Interviewer: How does a small helical binder grip a surface that mixes flat tyrosine rings with positively charged arginines? That is the problem posed by this YdhG-like domain-containing protein from Terriglobia.

The target sequence is: MAAPVPPPNPEHLKFLAVYGPEITDLALAVRRLVMEEARGAVELIYDAYSAVASGYSFTGRPSDACIHIAVYAKWVNLGFTHGADLPDPQGILQGTGRQVRHIRIASVDDLKRPFVRKFVKAAVARAIRSDKPAAPASVVRAIYARRRRPL

The starting minibinder, our first baseline, is: MTDEELEELLKNDRFVSAAVVAGLDFDEVPEDFTPEEMEDGIEELKEYLEEMVKEYEAEKAAQ

Here is the predicted structure of the unmutated complex.
Amino acid sequence: MAAPVPPPNPEHLKFLAVYGPEITDLALAVRRLVMEEARGAVELIYDAYSAVASGYSFTGRPSDACIHIAVYAKWVNLGFTHGADLPDPQGILQGTGRQVRHIRIASVDDLKRPFVRKFVKAAVARAIRSDKPAAPASVVRAIYARRRRPL
Amino acid sequence: MTDEELEELLKNDRFVSAAVVAGLDFDEVPEDFTPEEMEDGIEELKEYLEEMVKEYEAEKAAQ
Repeated sequence: MAAPVPPPNPEHLKFLAVYGPEITDLALAVRRLVMEEARGAVELIYDAYSAVASGYSFTGRPSDACIHIAVYAKWVNLGFTHGADLPDPQGILQGTGRQVRHIRIASVDDLKRPFVRKFVKAAVARAIRSDKPAAPASVVRAIYARRRRPL
Repeated sequence: MTDEELEELLKNDRFVSAAVVAGLDFDEVPEDFTPEEMEDGIEELKEYLEEMVKEYEAEKAAQ
């Protein structure tokens, strides 16, 4: 039996609660999928202006994160910080920038599509590592005074 | 930081990565964000990246 995914940081749950139970549960399902594949990553949590966000970094630096999650009022973005480098022959990944790609997850059905875990695996396989691995952790990096959230 | 300084930092993949992890991915901002809300988000991005630059410079100085 594989080791269980670490439980969410209690502050992370507090930040997510404003989105209501359906979006909170969806965000946690996306988190579970990511952490199942990214064993040993540091989870960096942000209560940011536009979203509750998290990043997954094997070094603990936000600049080294391979994957991020951004929670909005009606969907969750599963992001790949170097998504332009991932194999994507069918053109599934969204984004027009030089480097970042994402998948919009609006329901559990979206999350169940097999390509989602395949992209997560590919991002983890390419992730920046260091000789001195960071201890796994789930830490709040920033909380901002102005936050746009659902009513 | 100025808008010009921000644009220059975002040419560096390290700072783009740090920004999107913090929920500052302007490619996927919800369609109902107003110009004022976008401006507030940009100010948050500037403040955050100022801290990331300090962290990067401190790391280099420690080598």

Designer: All the structures and binding outcomes here are computed predictions, not measurements.

Interviewer: Take the binder mutations S17->G and D32->E. S17, in helix 2, touches target S63 and hydrogen-bonds to Q99; loop residue D32 forms a salt bridge with target R148. Bad news for binding?

Designer: Yes, predicted binding suffers. Glycine has no side chain to rest on S63, and the longer glutamate loses the bridge. Either could be responsible.

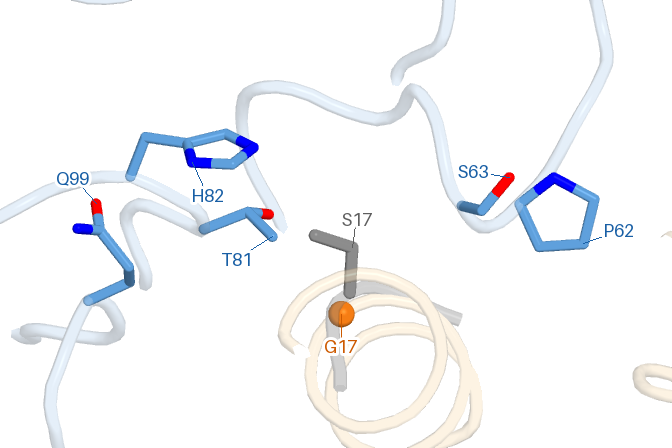
S17->G near target S63, T81 and Q99, with the old side chain gray, the new residue orange and the target blue. Here and below, any dashes link polar atoms that lie close in one sampled model; the description keeps to bonds found in a majority of the models.

Interviewer: Is binding gained or reduced with V21->S and A22->S? In helix 2, V21 sits against target Y46, G55 and P62, and A22 against Y46.

Designer: Reduced, in the prediction. S22 adds a hydrogen bond to target Y144, but S21 only grazes its surroundings. That patch probably prefers valine's nonpolar bulk.

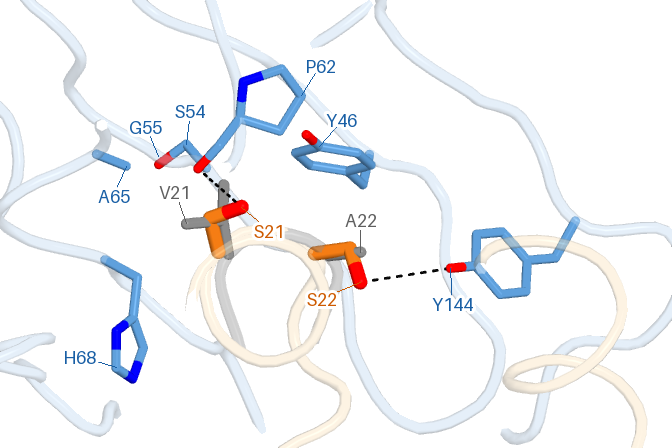
V21->S and A22->S near target Y46, G55, P62 and Y144.

Interviewer: Does S17->G with F33->N give the target a stronger partner? S17 has its S63 and Q99 contacts, and the binder's loop residue F33 lies against target Y49, S50 and R148.

Designer: No, a far weaker predicted partner. G17 again makes little contact. N33 hydrogen-bonds to R148 but leaves Y49 and S50, likely a poor trade for an aromatic ring.

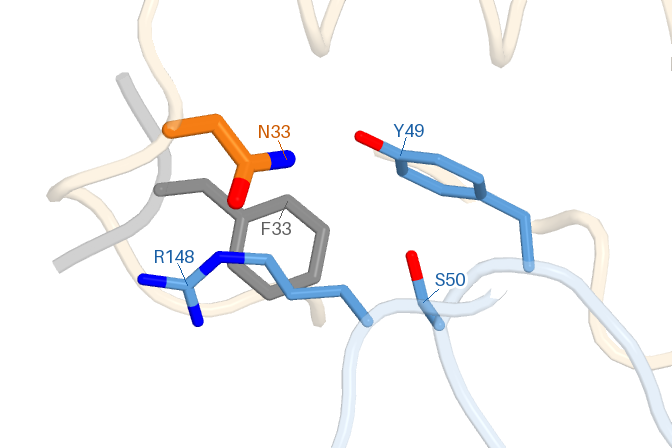
F33->N beside target Y49, S50 and R148.

Interviewer: In helix 3, G41 just brushes target Y49, and E43 target R146. Claim: the mutant with G41->Y and E43->K binds better. Agree or disagree?

Designer: Agree, it is predicted to bind better and becomes the baseline. Y41 settles against Y49, supplying surface that glycine lacks. That seems the likelier benefit, since K43 puts a positive charge near R146, but the two aren't separated.

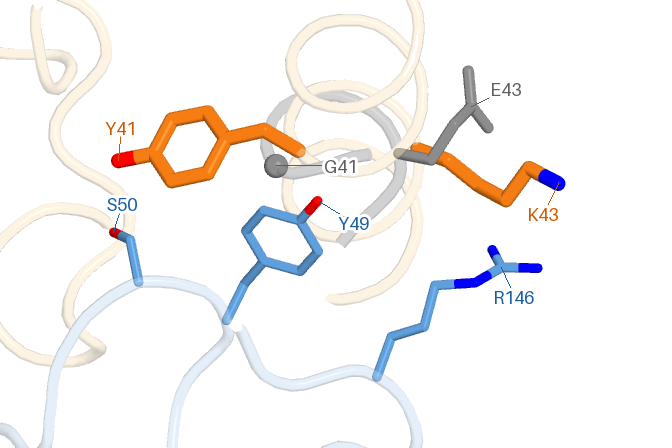
G41->Y and E43->K beside target Y49, S50 and R146.

Interviewer: Should I expect S17->N and V20->A to leave binding intact or change it? S17 still meets target S63 and Q99, while V20 contacts target H68, T81 and V100.

Designer: Expect a change for the better, so both are carried forward too. N17 rests on S63 and T81 without the Q99 bond, suggesting that packing matters more here. A20 keeps only V100, while the binder's D27 gains hydrogen bonds to target T96. The smaller alanine may let the loop settle closer.

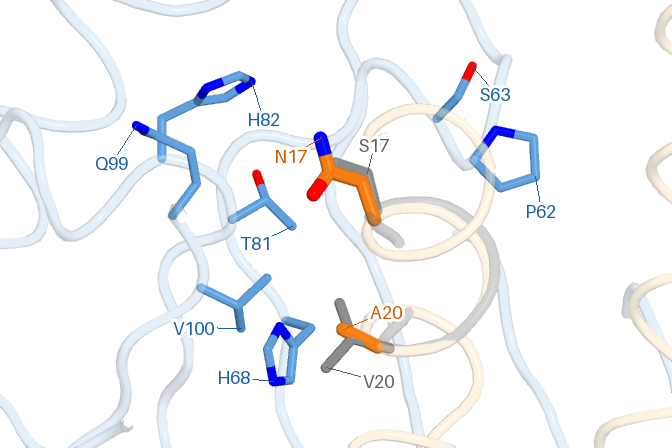
S17->N and V20->A among target S63, H68, T81, Q99 and V100.

Interviewer: Are E28->L and K43->E bad news? The binder's loop residue E28 now hydrogen-bonds to target H68 and N77, bonds through the backbone with Y72, and touches H102. K43 is near target R146.

Designer: Yes, predicted binding suffers badly, and the pose shifts. L28 lies against target Y72 and W75 but cannot replace glutamate's hydrogen bonds, a plausible cause. E43 finds no lasting contact despite its complementary charge.

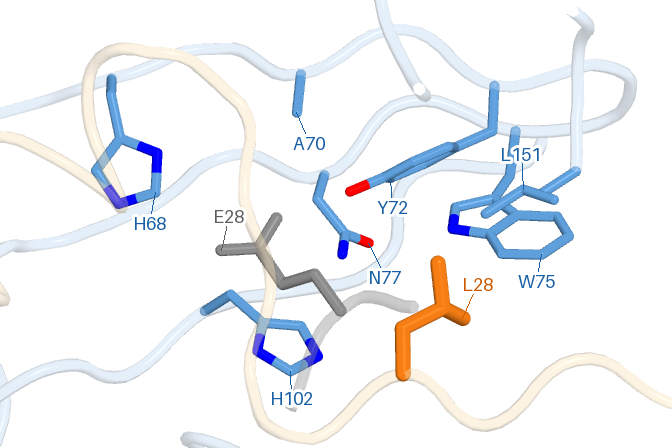
E28->L among target H68, Y72, W75, N77 and H102.

Interviewer: Gained or reduced with E28->P and D32->E? E28 holds that polar network, and D32 bridges to target R148.

Designer: Reduced, as modelled. P28 has no polar side chain and only skims target T96. E32 again misses the bridge, hinting that aspartate's length fits better.

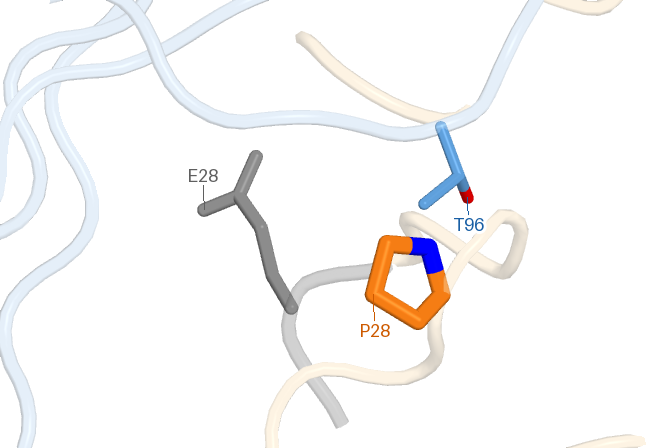
E28->P near target T96, with the old binder laid onto the new pose.

Interviewer: Could D27->S with Y48->V make a stronger partner? D27 hydrogen-bonds to target T96 and G97 and touches G95. Y48, in helix 3, both packs with and hydrogen-bonds to target Y46.

Designer: No, the predicted partner is much weaker. S27 hardly reaches that target loop, and V48 contacts target Y144 instead of Y46. Two likely anchors go at once, so I can't divide the blame.

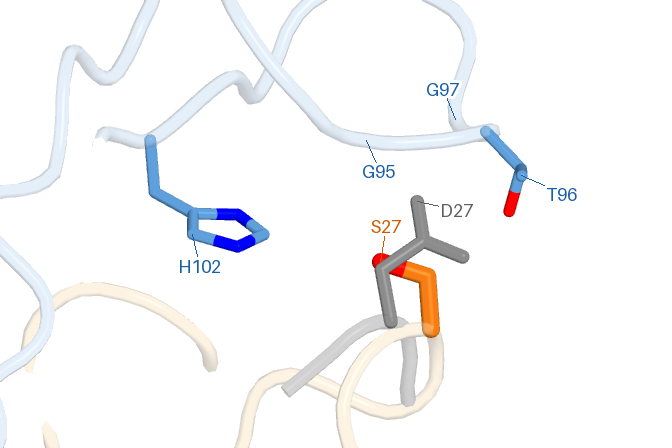
D27->S beside target G95, T96 and G97.

Interviewer: D27 grips target T96 and G97, and E28 grips H68 and N77. I claim that D27->H with E28->L beats the baseline. Do you agree?

Designer: I disagree; it is predicted to bind worse. H27 touches G97 and L28 touches target H102, but their hydrogen bonds are gone. Mere contact seems a poor substitute for these carboxylates.

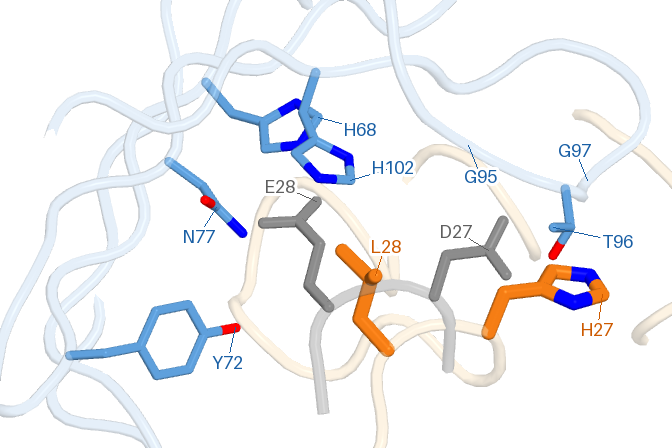
D27->H and E28->L among target H68, N77, T96, G97 and H102.

Interviewer: Will A20->Q and E37->Y leave binding intact? A20 touches target V100. E37, in helix 3, lies on target Y49 and bridges to R148.

Designer: They change predicted binding greatly, for the worse. Y37 packs with Y49, S50 and R148 but has no charge for the bridge. Q20 still touches V100, while D27 loses part of its hold on the target. Lost charge pairing and crowding are both possible.

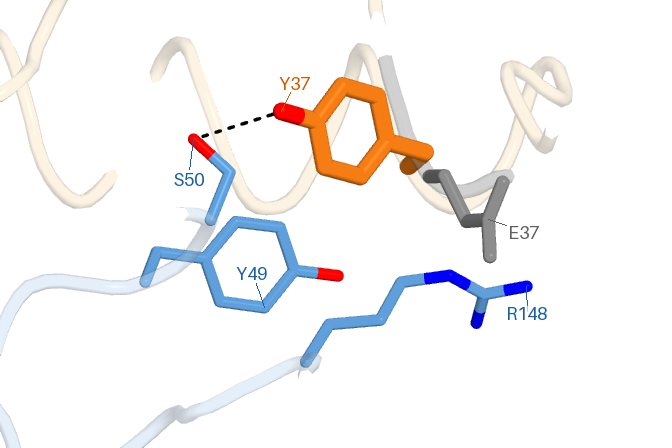
E37->Y beside target Y49, S50 and R148.

Interviewer: What about E37->K and E59->N? E37 pairs with target R148, while E59, late in helix 3, grazes target R61. Bad news?

Designer: Yes, a large predicted loss. K37 keeps no stable contact, plausibly repelled by R148, and N59 stays peripheral. The binder's L10 and K11 also lose their backbone bonds to target R98.

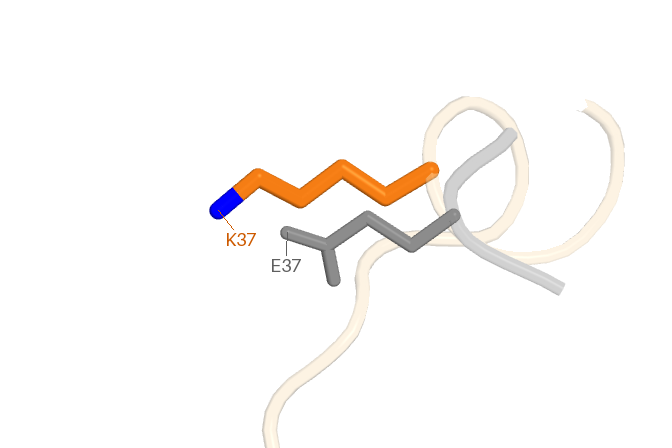
E37->K, with the old binder laid onto the new pose.

Interviewer: Do R14->K and E28->N gain or reduce binding? R14, in helix 2, touches target S63 near the like-charged R61. E28 has its network around target H68 and N77.

Designer: They reduce predicted binding. K14 keeps S63. N28 still bonds with target Y72 and N77 but loses H68 and H102, perhaps because it is shorter and uncharged.

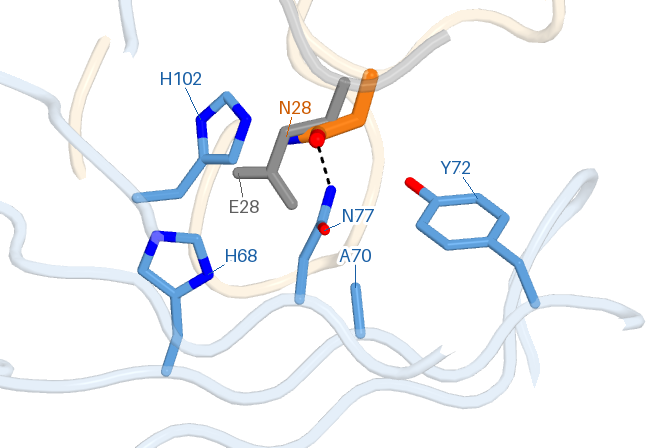
E28->N among target H68, Y72, N77 and H102.

Interviewer: Does the target get a stronger partner from R14->E and E44->P? R14 rests on target S63. E44, in helix 3, contacts target A48, Y49 and Y144, and hydrogen-bonds to Y49's backbone.

Designer: No, a far weaker one by prediction. E14 keeps S63, but P44 has no persistent contact. Proline removes the polar side chain and probably distorts the helix.

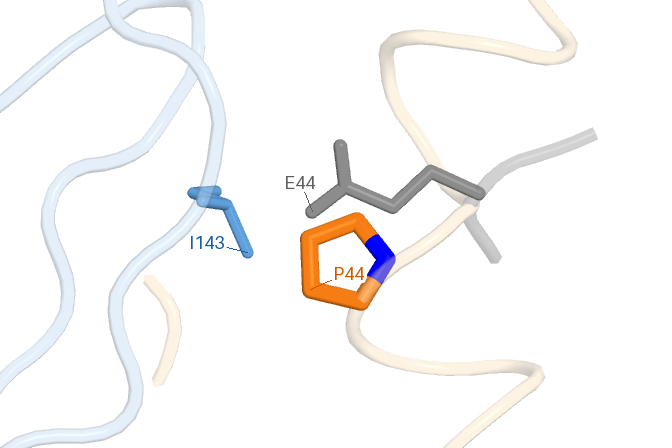
E44->P near target I143, with the old binder laid onto the new pose.

Interviewer: E28 reaches target H68, Y72, N77 and H102; E44 reaches A48, Y49 and Y144. Suppose I claim E28->D with E44->Q is a better binder?

Designer: I disagree; modelled binding is worse. Q44 preserves its contacts, while D28 bonds with Y72 and N77 but misses both histidines. That suggests position 28 needs length as well as charge, though neutralizing position 44 may contribute.

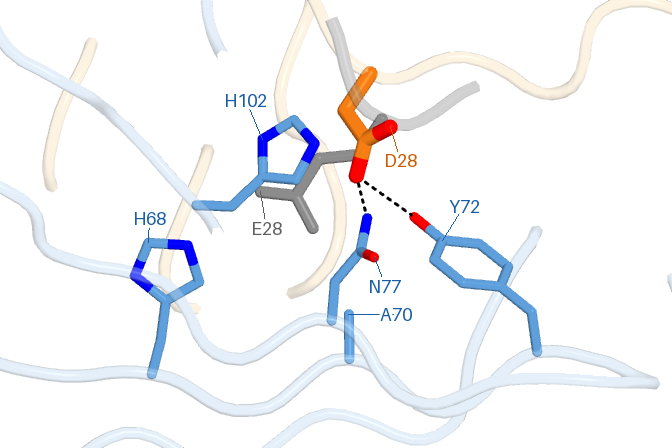
E28->D among target H68, Y72, N77 and H102.

Interviewer: Intact or changed with E28->K and F33->L? E28 has those same partners, and F33 covers target Y49, S50 and R148.

Designer: Changed, and predicted to be much worse. K28 finds no steady partner, and L33 only brushes R148. The glutamate site apparently doesn't suit a positive charge, and leucine seems unable to replace the flat ring.

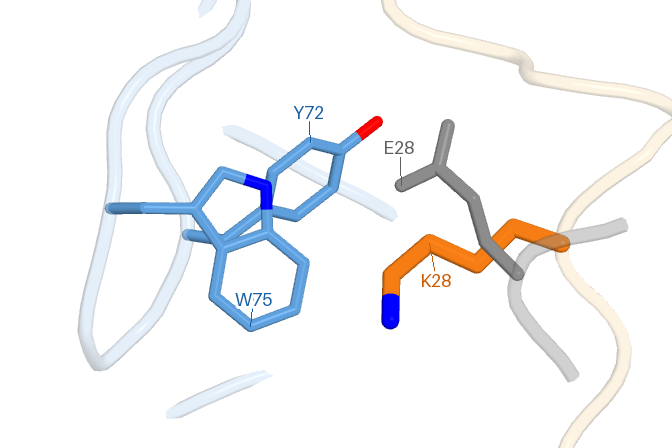
E28->K near target Y72 and W75, with the old binder laid onto the new pose.

Interviewer: Is F33->L with Y48->H bad news? F33 has those three contacts, and Y48 holds target Y46.

Designer: Yes, predicted binding falls sharply. L33 again leaves Y49 and S50. H48, like valine before it, meets target Y144 instead of Y46, suggesting that tyrosine's reach and hydroxyl matter.

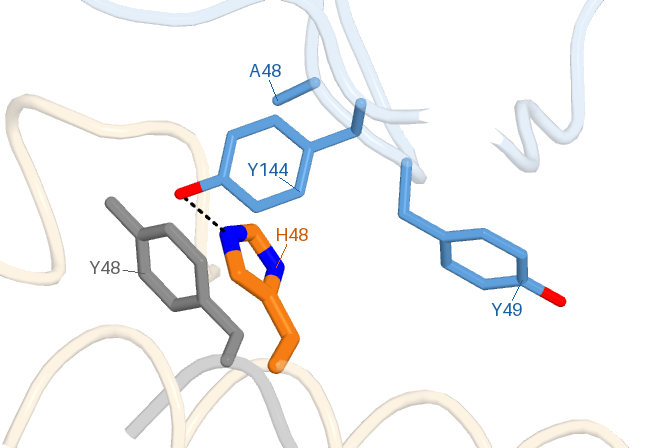
Y48->H near target A48, Y49 and Y144, with the old binder laid onto the new pose.

Interviewer: Which design is best overall?

Designer: The one carrying S17->N, V20->A, G41->Y and E43->K. Its modelled interface is confident, and it is predicted to bind far better than the start.

Its sequence is: MTDEELEELLKNDRFVNAAAVAGLDFDEVPEDFTPEEMEDYIKELKEYLEEMVKEYEAEKAAQ

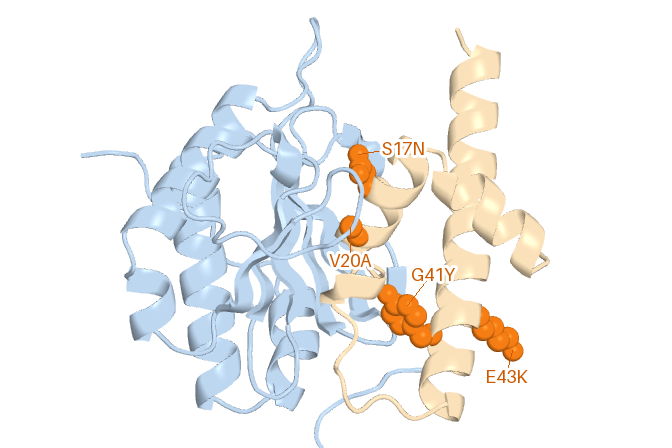
The final complex, with the target pale blue, the binder pale orange and the changed side chains as orange spheres.

Interviewer: So what does this target want from a binder?

Designer: The predictions favor precisely placed acids on the binder: D27 at target T96 and G97, E28 at H68 and N77, and D32 and E37 at R148. They favor aromatic rings, with F33 and Y41 against target Y49, and Y48 against Y46. Helix 2 does best with asparagine at 17, a small residue at 20 and nonpolar valine at 21, while E44 holds helix 3 against target Y49 and Y144.

They argue against glycine at 17, proline at 44, replacing those rings, and reversing or resizing the loop's acids. Since the mutations come in pairs, each preference is an inference, best supported at E28, where every mutant with a replacement has weaker predicted binding.